# An antibody Fv against bacterial 4-carboxymuconolactone decarboxylase

The starting design is an antibody Fv that sits on bacterial 4-carboxymuconolactone decarboxylase through its heavy chain (HC), with no steady contact from its light chain (LC). Structures and binding effects alike are computed rather than measured, and may be mistaken.

Target: MRKRLWPDEEGGIAFFRALDPDFADFIITHGYGAIYGDPTLDLRTRSLLTCAALAVMGRQRGIEAHFRGALNIGITGRELIAMLKQMGLYAGFATVNDAFRILKDVLDKRAAAER

Starting design: VH: QVQLVESGGGVVQPGRSLRLSCAASGFTLSNYNMHWIRQSPGKGLEWVAIIFIDDSYKYYADSVKGRFTISRDNSKNTLYLQMNSLRAEDTAVYYCAKQLPDYLGDVRVMDVWGQGTTVTVSS VL: DIQMTQSPSTLSTSVGDRVTITCRASQSIYDYLAWYQQKPGKAPKLLIYKASTLQSGVPSRFSGSGSGTEFTLTISSLQPDDFATYYCQQYYNGITFGQGTKLEIK

Here is the predicted structure of the unmutated complex.
Amino acid sequence: MRKRLWPDEEGGIAFFRALDPDFADFIITHGYGAIYGDPTLDLRTRSLLTCAALAVMGRQRGIEAHFRGALNIGITGRELIAMLKQMGLYAGFATVNDAFRILKDVLDKRAAAER
Amino acid sequence: QVQLVESGGGVVQPGRSLRLSCAASGFTLSNYNMHWIRQSPGKGLEWVAIIFIDDSYKYYADSVKGRFTISRDNSKNTLYLQMNSLRAEDTAVYYCAKQLPDYLGDVRVMDVWGQGTTVTVSS
Amino acid sequence: DIQMTQSPSTLSTSVGDRVTITCRASQSIYDYLAWYQQKPGKAPKLLIYKASTLQSGVPSRFSGSGSGTEFTLTISSLQPDDFATYYCQQYYNGITFGQGTKLEIK
């Protein structure tokens, strides 16, 4: 059973569909399907790990999408803040500054949508 | 204006199944974490299940895990609880409830409740 | 599971009285506590969350206090509409409710 893809993941798949449809099918089936089908890590853990990796790498659009995804599966803003602090300790706080700003923007937009 | 209305309760024998429905009006159900909570004279209020905004993720109380399934139909703005292998101890009034919106998302309390639907499991 | 114990189980009281209801947690829950009111035949109604934050539309005669393991709901001057059962709920780890305190007319 396939997991729902984030927008930046959908963009990557669409690129390969245009270039090589057989390889796009391979990535969906054996990349995303096989990795997310393994029960060793649950979706919550995978989402938090992905958020941490993107935050350290500085992938701004990926960070925003995965912060929204994490919040939508019950990871809290407090937990995401704690994760960013943890990453800042080892990767440098300047490295994660943009991710903090993106998280605040995501939380602000969610709070505004409640109005 | 915001309202939750449960239905589908009844009297059933042990081992049977029931599906409860919870119709939401005045808000879009899929924008919130949604819960089922039950209340019995012997055990009081007991949390049963949660479905998150991303509905691929769900949690259950240990007492119902493997027997109950929470789900929703976004096109009908309706929450469901499928209850299989019912036991006498499942006898309760079942409420659906909306989680209060919270900026950081760690205030897990219920600001809107339905009126409840009664499930009685007896021989 | 975090056990929530309320006291008293039943309280007989009169209109105008100051009422205090206590809720205790089996371990620290910091301020992750809510209070609900329930009248017969009705669903619970949220009164307080974060131990002391009043939900919108709840009269100011209701107040909450406490942190850690001991929490108090206070009604400063009881009104006829306040006769009900009151429940605490923790949300620090999972969700569990107290067994309730019934507030009755003396």
């Amino acid at each position: 059973m396939r997991k729902r893809l984030w927008p930046d993941e959908e963009g990557g798949i669409a690129f390969f569909r245009a270039l090589d449809p057989d390889f796009a099918d391979f990535i969906i089936t054996h990349g995303y399907g096989a990795i997310y089908g393994d029960p060793t890590l649950d979706l919550r853990t995978r989402s938090l790990l992905t958020c941490a990796a993107l935050a350290v790498m500085g992938r701004q659009r990926g960070i925003e999408a995965h912060f929204r995804g994490a919040l939508n599966i019950g990871i809290t803003g407090r937990e995401l803040i704690a994760m960013l602090k943890q990453m800042g300790l080892y990767a440098g706080f300047a490295t994660v500054n943009d991710a903090f700003r993106i998280l605040k923007d995501v939380l602000d937009k969610r709070a505004a949508a409640e109005r | 204006q915001v309202q939750l209305v449960e239905s589908g309760g009844g009297v059933v024998q042990p081992g049977r199944s029931l599906r409860l429905s919870c119709a939401a009006s005045g808000f879009t159900l899929s924008n919130y974490n949604m819960h089922w909570i039950r209340q019995s004279p012997g055990k009081g209020l007991e949390w049963v299940a949660i479905i998150f905004i991303d509905d691929s993720y769900k949690y259950y109380a240990d007492s119902v895990k493997g027997r109950f399934t929470i789900s929703r139909d976004n096109s009908k703005n309706t929450l469901y609880l499928q209850m299989n292998s019912l036991r006498a101890e499942d006898t309760a009034v079942y409420y659906c409830a909306k989680q209060l919106p919270d900026y950081l998302g760690d205030v897990r309390v219920m600001d809107v409740w339905g009126q409840g639907t009664t499930v009685t499991v007896s021989s | 599971d975090i056990q929530m114990t309320q006291s008293p189980s039943t309280l007989s009281t009169s209109v105008g009285d100051r009422v205090t209801i206590t809720c205790r947690a089996s371990q620290s829950i910091y301020d992750y506590l809510a209070w609900y009111q329930q009248k017969p035949g009705k669903a619970p109604k949220l009164l307080i969350y974060k131990a002391s934050t009043l939900q919108s539309g709840v009269p100011s005669r209701f107040s909450g206090s406490g942190s850690g393991t001991e929490f108090t709901l206070t009604i400063s001057s009881l009104q006829p509409d306040d006769f009900a059962t009151y429940y605490c709920q923790q949300y620090y780890n999972g969700i569990t409710f107290g067994q309730g305190t019934k507030l009755e007319i003396k």

Numbering is sequential along each chain. In CDR-H2, HC Ile53 and Asp54 form backbone hydrogen bonds with target Asn72, and HC Asp54 makes a salt bridge to target Arg4. HC Phe52 and Tyr57 lie against target Ile73.

In CDR-H3, HC Tyr103 rests on the target helix carrying Leu107, Asp108 and Ala111. HC Leu104 and Arg108 hydrogen-bond to the target backbone at Gly77 and Gly74, respectively, while HC Asp106 pairs with target Arg78.

## 1. HC 54, 103 and 104

Changing HC Asp54 to Gln, Tyr103 to Leu and Leu104 to Val is computed to be strongly unfavorable, so the starting design remains the incumbent. Gln lacks the charge that pairs with target Arg4, and Leu cannot make the tyrosine's hydrogen bond to target Asp108. Either loss could matter, but the candidate cannot be placed reliably, leaving its contacts unknown.

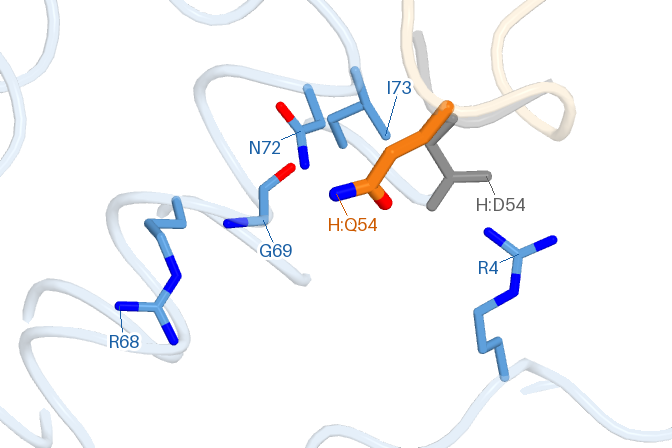
HC Asp54 to Gln, overlaid on the earlier pose, with the old side chain gray, the new one orange, and target residues including Arg4, Asn72 and Ile73 blue. In every panel, a dashed line is a polar contact in that particular model; the text follows the consensus of the predictions, so the two can differ.

## 2. HC 53 and 104

With HC Ile53 to Leu and Leu104 to Val, predicted affinity decreases sharply. The original residues bond backbone to backbone with target Asn72 and Gly77. Both replacements stay hydrophobic but branch differently, which may disturb that close fit. No dependable binding geometry emerges to confirm this.

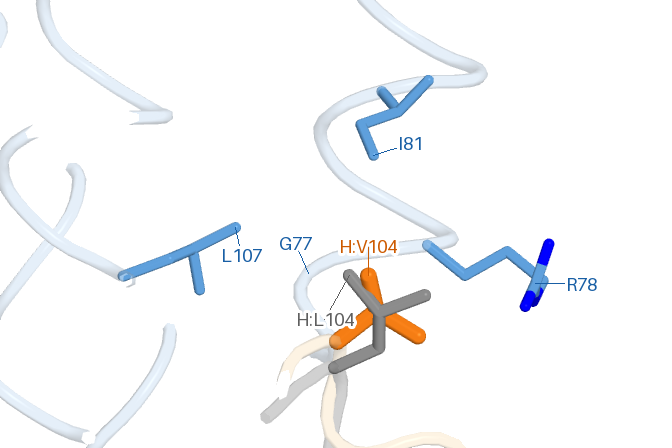
HC Leu104 to Val beside target Gly77, Arg78, Ile81 and Leu107.

## 3. HC 52 and 103

The candidate carrying HC Phe52 to Leu and Tyr103 to Asn scores far below the incumbent. It gives up one ring against target Ile73 and Gly74, and another against target Leu107, Asp108 and Ala111. The smaller side chains probably cover these surfaces poorly, although their placement is uncertain.

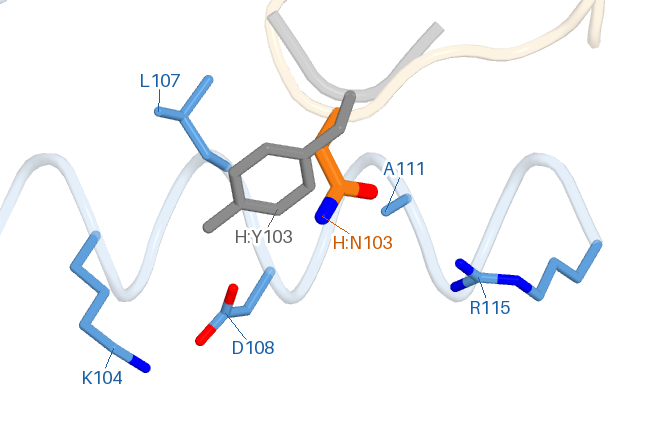
HC Tyr103 to Asn near target Leu107, Asp108 and Ala111.

## 4. HC 55, 101 and 104

Changing HC Asp55 to Ala, Pro101 to Ala and Leu104 to Tyr is predicted to boost binding, and this candidate becomes the incumbent. HC Tyr104 keeps the backbone bond to target Gly77 and the packing on Gly77 and Arg78, while also reaching target Ile81 and Leu107. Covering these hydrophobic residues is a plausible source of the gain, though the replacement is not tested alone. HC Ala101 meets target Glu114 as the proline does, and HC Ala55 only grazes target Arg4.

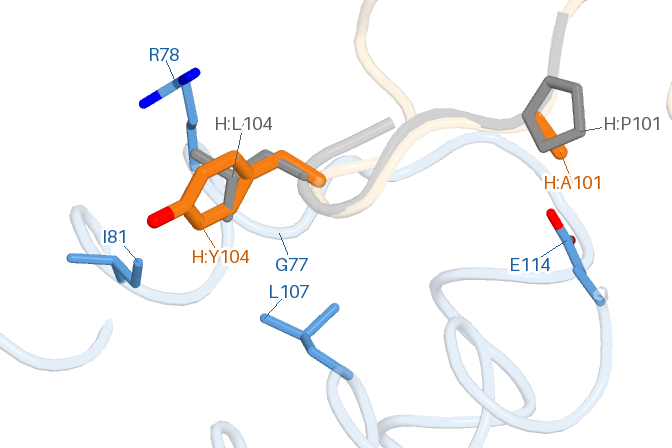
HC Leu104 to Tyr and Pro101 to Ala with target Gly77, Arg78, Ile81, Leu107 and Glu114.

## 5. HC 32 and 59

With HC Tyr32 to Asn and Tyr59 to Asp, predicted affinity increases, and both are carried forward. HC Tyr32 lies against target Glu114 and HC Tyr59 brushes target Arg44, whereas neither replacement makes a lasting contact. HC Asp106 also loses its packing against target Arg78, while keeping the salt bridge. These losses do not explain the improvement.

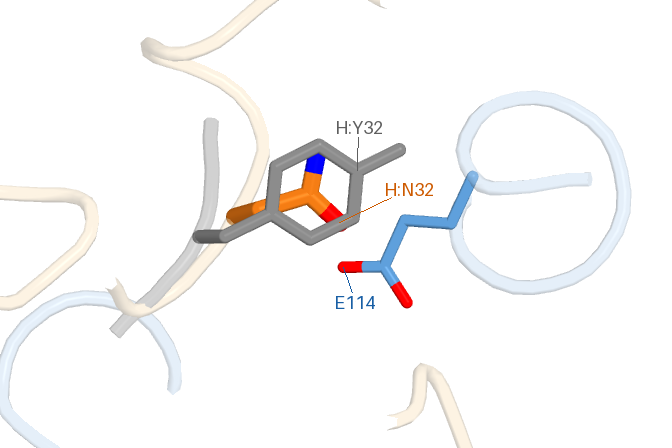
HC Tyr32 to Asn near target Glu114.

## 6. HC 105 and 108

The combination of HC Gly105 to Leu and Arg108 to Leu is expected to be a much weaker binder than the incumbent. HC Leu105 gains contact with target Leu71 and Arg110, and HC Asp106 again packs against target Arg78. However, HC Leu108 loses the arginine's hydrogen bond to the target Gly74 backbone. That bond may be worth more than relief from the like charge of nearby target Arg44, or the loop may need glycine's flexibility.

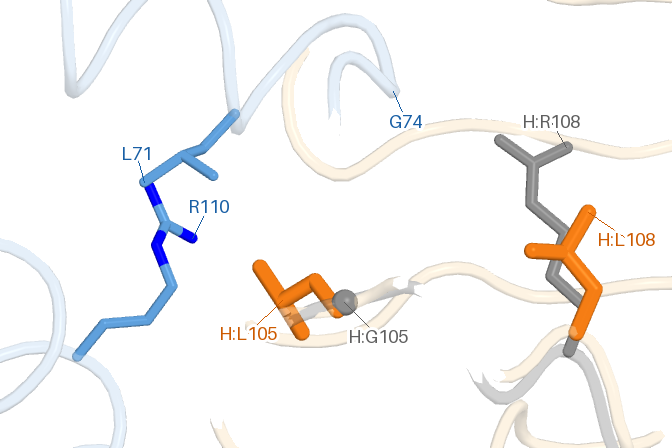
HC Gly105 to Leu and Arg108 to Leu with target Leu71, Gly74 and Arg110.

## 7. HC 53, 57 and 106

Changing HC Ile53 to Leu, Tyr57 to Leu and Asp106 to Tyr is predicted to diminish binding greatly. This removes the charge that pairs with target Arg78 and the ring lying on target Leu43, Arg44 and Ile73, and reshapes the side chain beside target Asn72. The modelled complex is too uncertain to show which matters most.

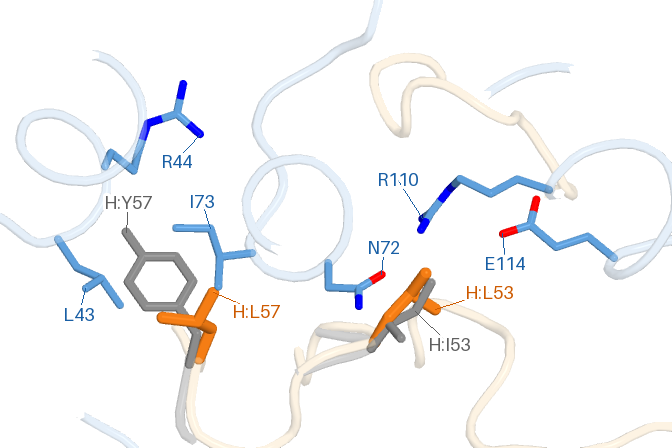
HC Tyr57 to Leu and Ile53 to Leu, overlaid on the earlier pose, near target Leu43, Arg44, Asn72 and Ile73.

## 8. HC 53 and 57

Pairing HC Ile53 to Val with Tyr57 to Leu is computed to be highly unfavorable. Val keeps isoleucine's branching but offers less surface to target Asn72, and the Fv finds no clear placement. Every candidate so far that alters HC Ile53 fares badly, suggesting that its shape matters, although each carries other replacements too.

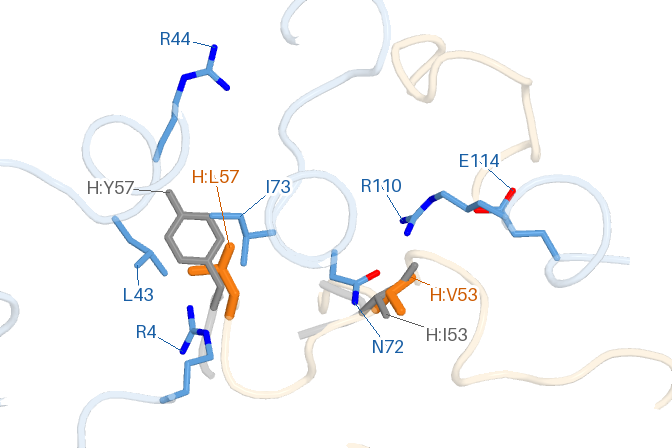
HC Tyr57 to Leu and Ile53 to Val near target Leu43, Arg44, Asn72 and Ile73.

## 9. HC 103 and 104

With HC Tyr103 to Met and Tyr104 to Arg, the candidate scores far below the incumbent. Met lacks the hydroxyl for bonding to target Asp108, and Arg would bring positive charge beside target Arg78 and hydrophobic Ile81. Both explanations are inferred from the incumbent, since the new contacts are unresolved.

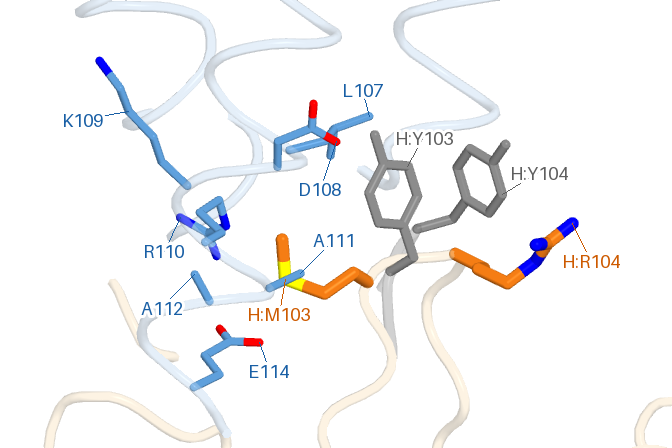
HC Tyr104 to Arg and Tyr103 to Met, overlaid on the earlier pose, near target Leu107, Asp108 and Ala111.

## 10. HC 104 and 107

After HC Tyr104 to Asp and Val107 to Thr, predicted affinity decreases steeply. HC Val107 has no regular target contact, so the lost ring is the likelier cause. Despite the nearby target Arg78, a short, charged Asp seems ill suited to covering target Ile81 and Leu107. There is no trustworthy model of this complex to check against.

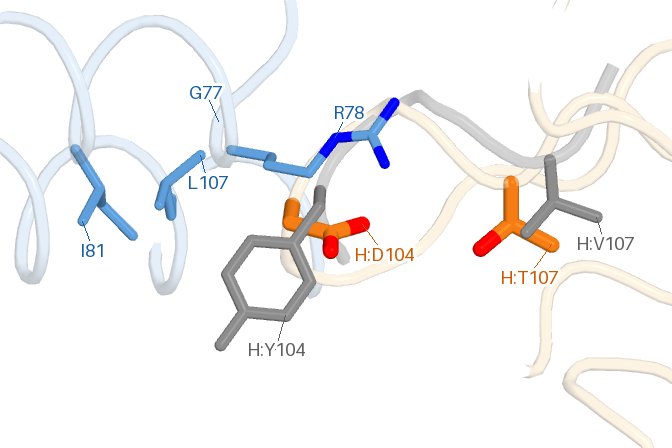
HC Tyr104 to Asp and Val107 to Thr with target Gly77, Arg78, Ile81 and Leu107.

## 11. HC 28 and 57

The candidate with HC Thr28 to Ala and Tyr57 to Ala is expected to be a stronger binder and becomes the incumbent. HC Ala57 keeps contact with target Ile73 but gives up Leu43 and Arg44, while HC position 28 stays off the interface. Elsewhere, HC Ala101 gains contact with target Arg115. A smaller residue may let the Fv settle differently, but the contacts offer no clear cause.

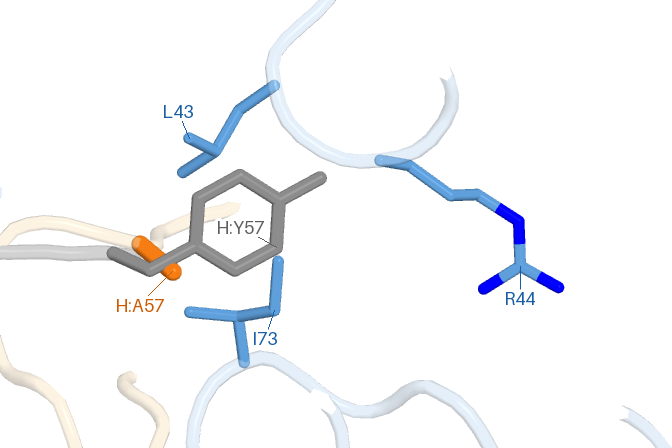
HC Tyr57 to Ala beside target Leu43, Arg44 and Ile73.

## 12. HC 52, 54 and 101

Changing HC Phe52 to Gln, Asp54 to Tyr and Ala101 to Tyr is computed to be very unfavorable. HC Tyr54 adds contacts with target Arg4, Trp6 and Leu43, and HC Tyr101 trades target Arg115 for Ala111 and Glu114. Each gains a hydrogen bond to the target backbone. Yet HC Gln52 loses target Gly74, HC Asn31 loses target Arg115, and HC Tyr103 stops packing against target Asp108. The new contacts apparently fail to repay the disruption of existing ones.

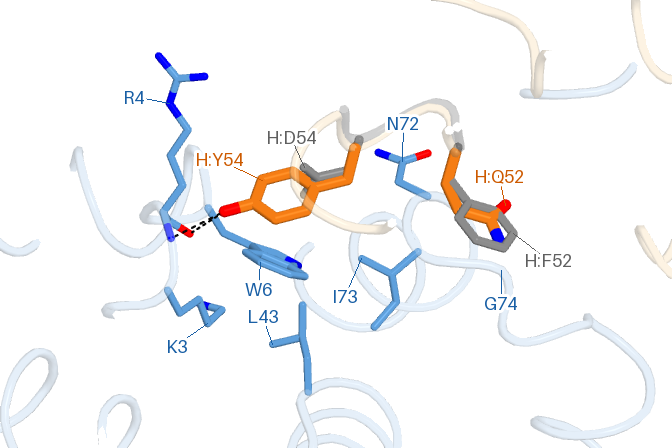
HC Asp54 to Tyr and Phe52 to Gln among target Arg4, Trp6, Leu43, Asn72, Ile73 and Gly74.

## 13. HC 32 and 104

Reverting HC Asn32 to Tyr and Tyr104 to Leu is predicted to diminish binding. HC Leu104 keeps the backbone bond to target Gly77 but falls short of Ile81 and Leu107, which fits the idea that the ring's reach helps. HC Tyr32 only skims target Glu114, and HC Asn31 and Ala101 both lose target Arg115, so the decline cannot be assigned to one position.

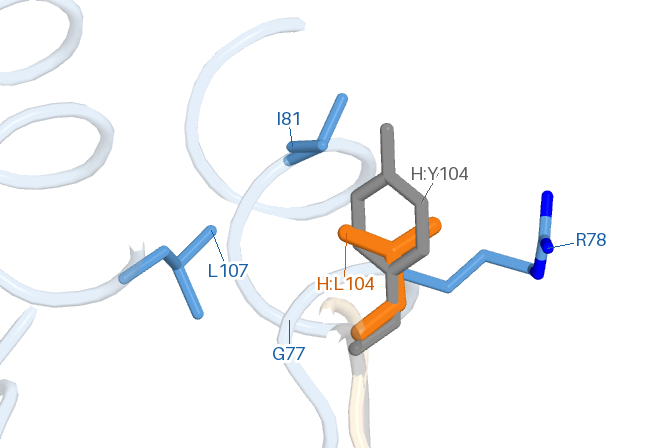
HC Tyr104 to Leu beside target Gly77, Arg78, Ile81 and Leu107.

## 14. HC 103, 104 and 106

With HC Tyr103 to Val, Tyr104 to Phe and Asp106 to Thr, predicted affinity decreases greatly. Phe preserves a ring, but Val cannot supply the side-chain hydrogen bond to target Asp108, nor Thr the salt bridge to target Arg78. With those losses and no settled binding geometry, the result says little about Phe itself.

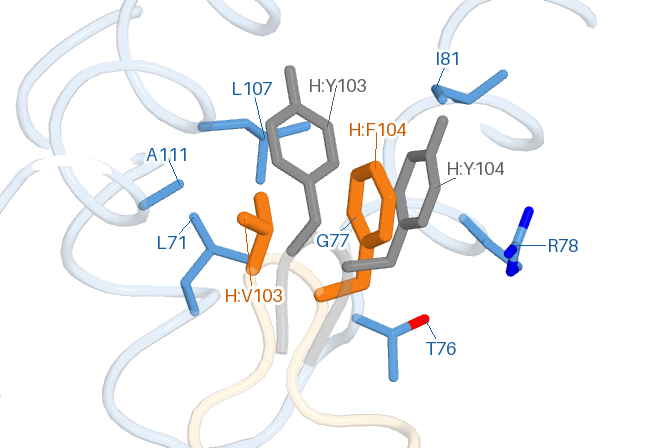
HC Tyr103 to Val and Tyr104 to Phe, overlaid on the earlier pose, near target Arg78, Ile81, Leu107 and Ala111.

## 15. HC 31 and 103

The pairing of HC Asn31 to Trp and Tyr103 to Met scores far below the incumbent. Bulky Trp may not fit where Asn meets target Arg115, and Met offers neither a ring nor a hydroxyl to the helix around target Asp108. How this candidate would sit remains unclear.

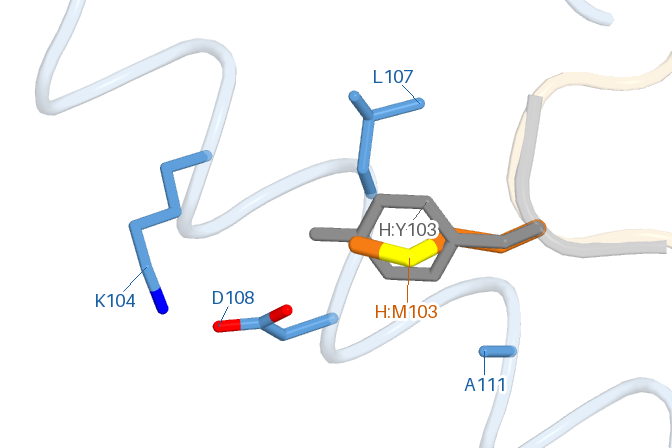
HC Tyr103 to Met near target Lys104, Leu107, Asp108 and Ala111.

## 16. HC 27, 31 and 101

The candidate with HC Phe27 to Leu, Asn31 to Arg and Ala101 to Leu is expected to be a weaker binder than the incumbent. All three positions lose touch with target Arg115. HC Arg31 instead hydrogen-bonds to the backbone of target Ala113, and HC Leu101 rests on target Glu114. Repulsion between the two arginines may contribute.

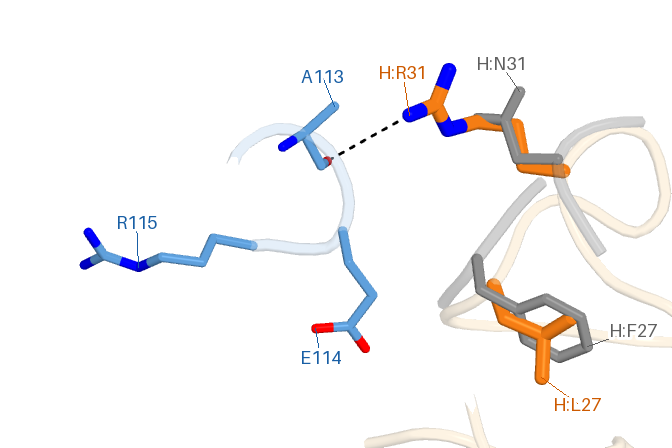
HC Asn31 to Arg and Phe27 to Leu near target Ala113, Glu114 and Arg115.

## The resulting design

Candidate 11 is the best overall, scoring far above the starting design with a confidently predicted interface. It carries HC Thr28 to Ala, Tyr32 to Asn, Asp55 to Ala, Tyr57 to Ala, Tyr59 to Asp, Pro101 to Ala and Leu104 to Tyr. The LC is unchanged.

Final design: VH: QVQLVESGGGVVQPGRSLRLSCAASGFALSNNNMHWIRQSPGKGLEWVAIIFIDASAKDYADSVKGRFTISRDNSKNTLYLQMNSLRAEDTAVYYCAKQLADYYGDVRVMDVWGQGTTVTVSS VL: DIQMTQSPSTLSTSVGDRVTITCRASQSIYDYLAWYQQKPGKAPKLLIYKASTLQSGVPSRFSGSGSGTEFTLTISSLQPDDFATYYCQQYYNGITFGQGTKLEIK

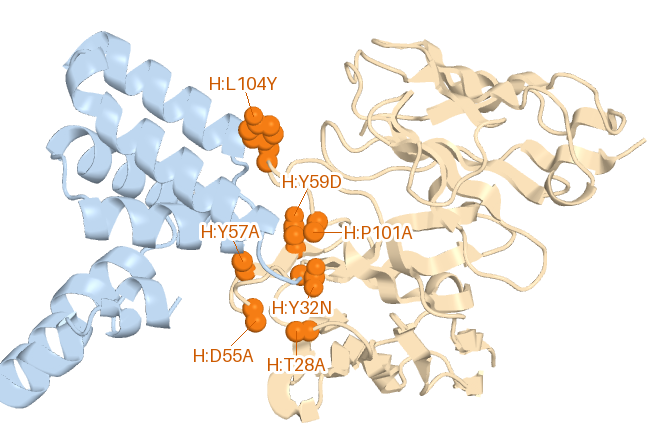
The whole final complex, with the target pale blue, the binder pale orange and side chains that differ from the start as orange spheres.

## What this target wants from a binder

Because replacements come in groups, preferences at single positions are inferences. In CDR-H3, the predictions favor adjacent tyrosines: HC Tyr103 to lie along the target helix and bond to its Asp108, and HC Tyr104 to span from target Gly77 to Ile81 and Leu107. They also favor keeping flexible HC Gly105, acidic HC Asp106 opposite target Arg78, and HC Arg108 as a hydrogen-bond donor to target Gly74.

In CDR-H2, they favor aromatic HC Phe52 against target Ile73 and Gly74, with HC Ile53 and Asp54 holding the backbone of target Asn72. Small side chains suit the edges: Ala at HC 57, and HC Asn31 and Ala101 beside target Arg115.

The predictions argue against replacing either CDR-H3 tyrosine with an aliphatic residue, putting charge at HC 104, reshaping HC Ile53, or adding bulk at HC 31, 54 and 101. Extra contacts do not reliably raise predicted affinity when they cost existing ones.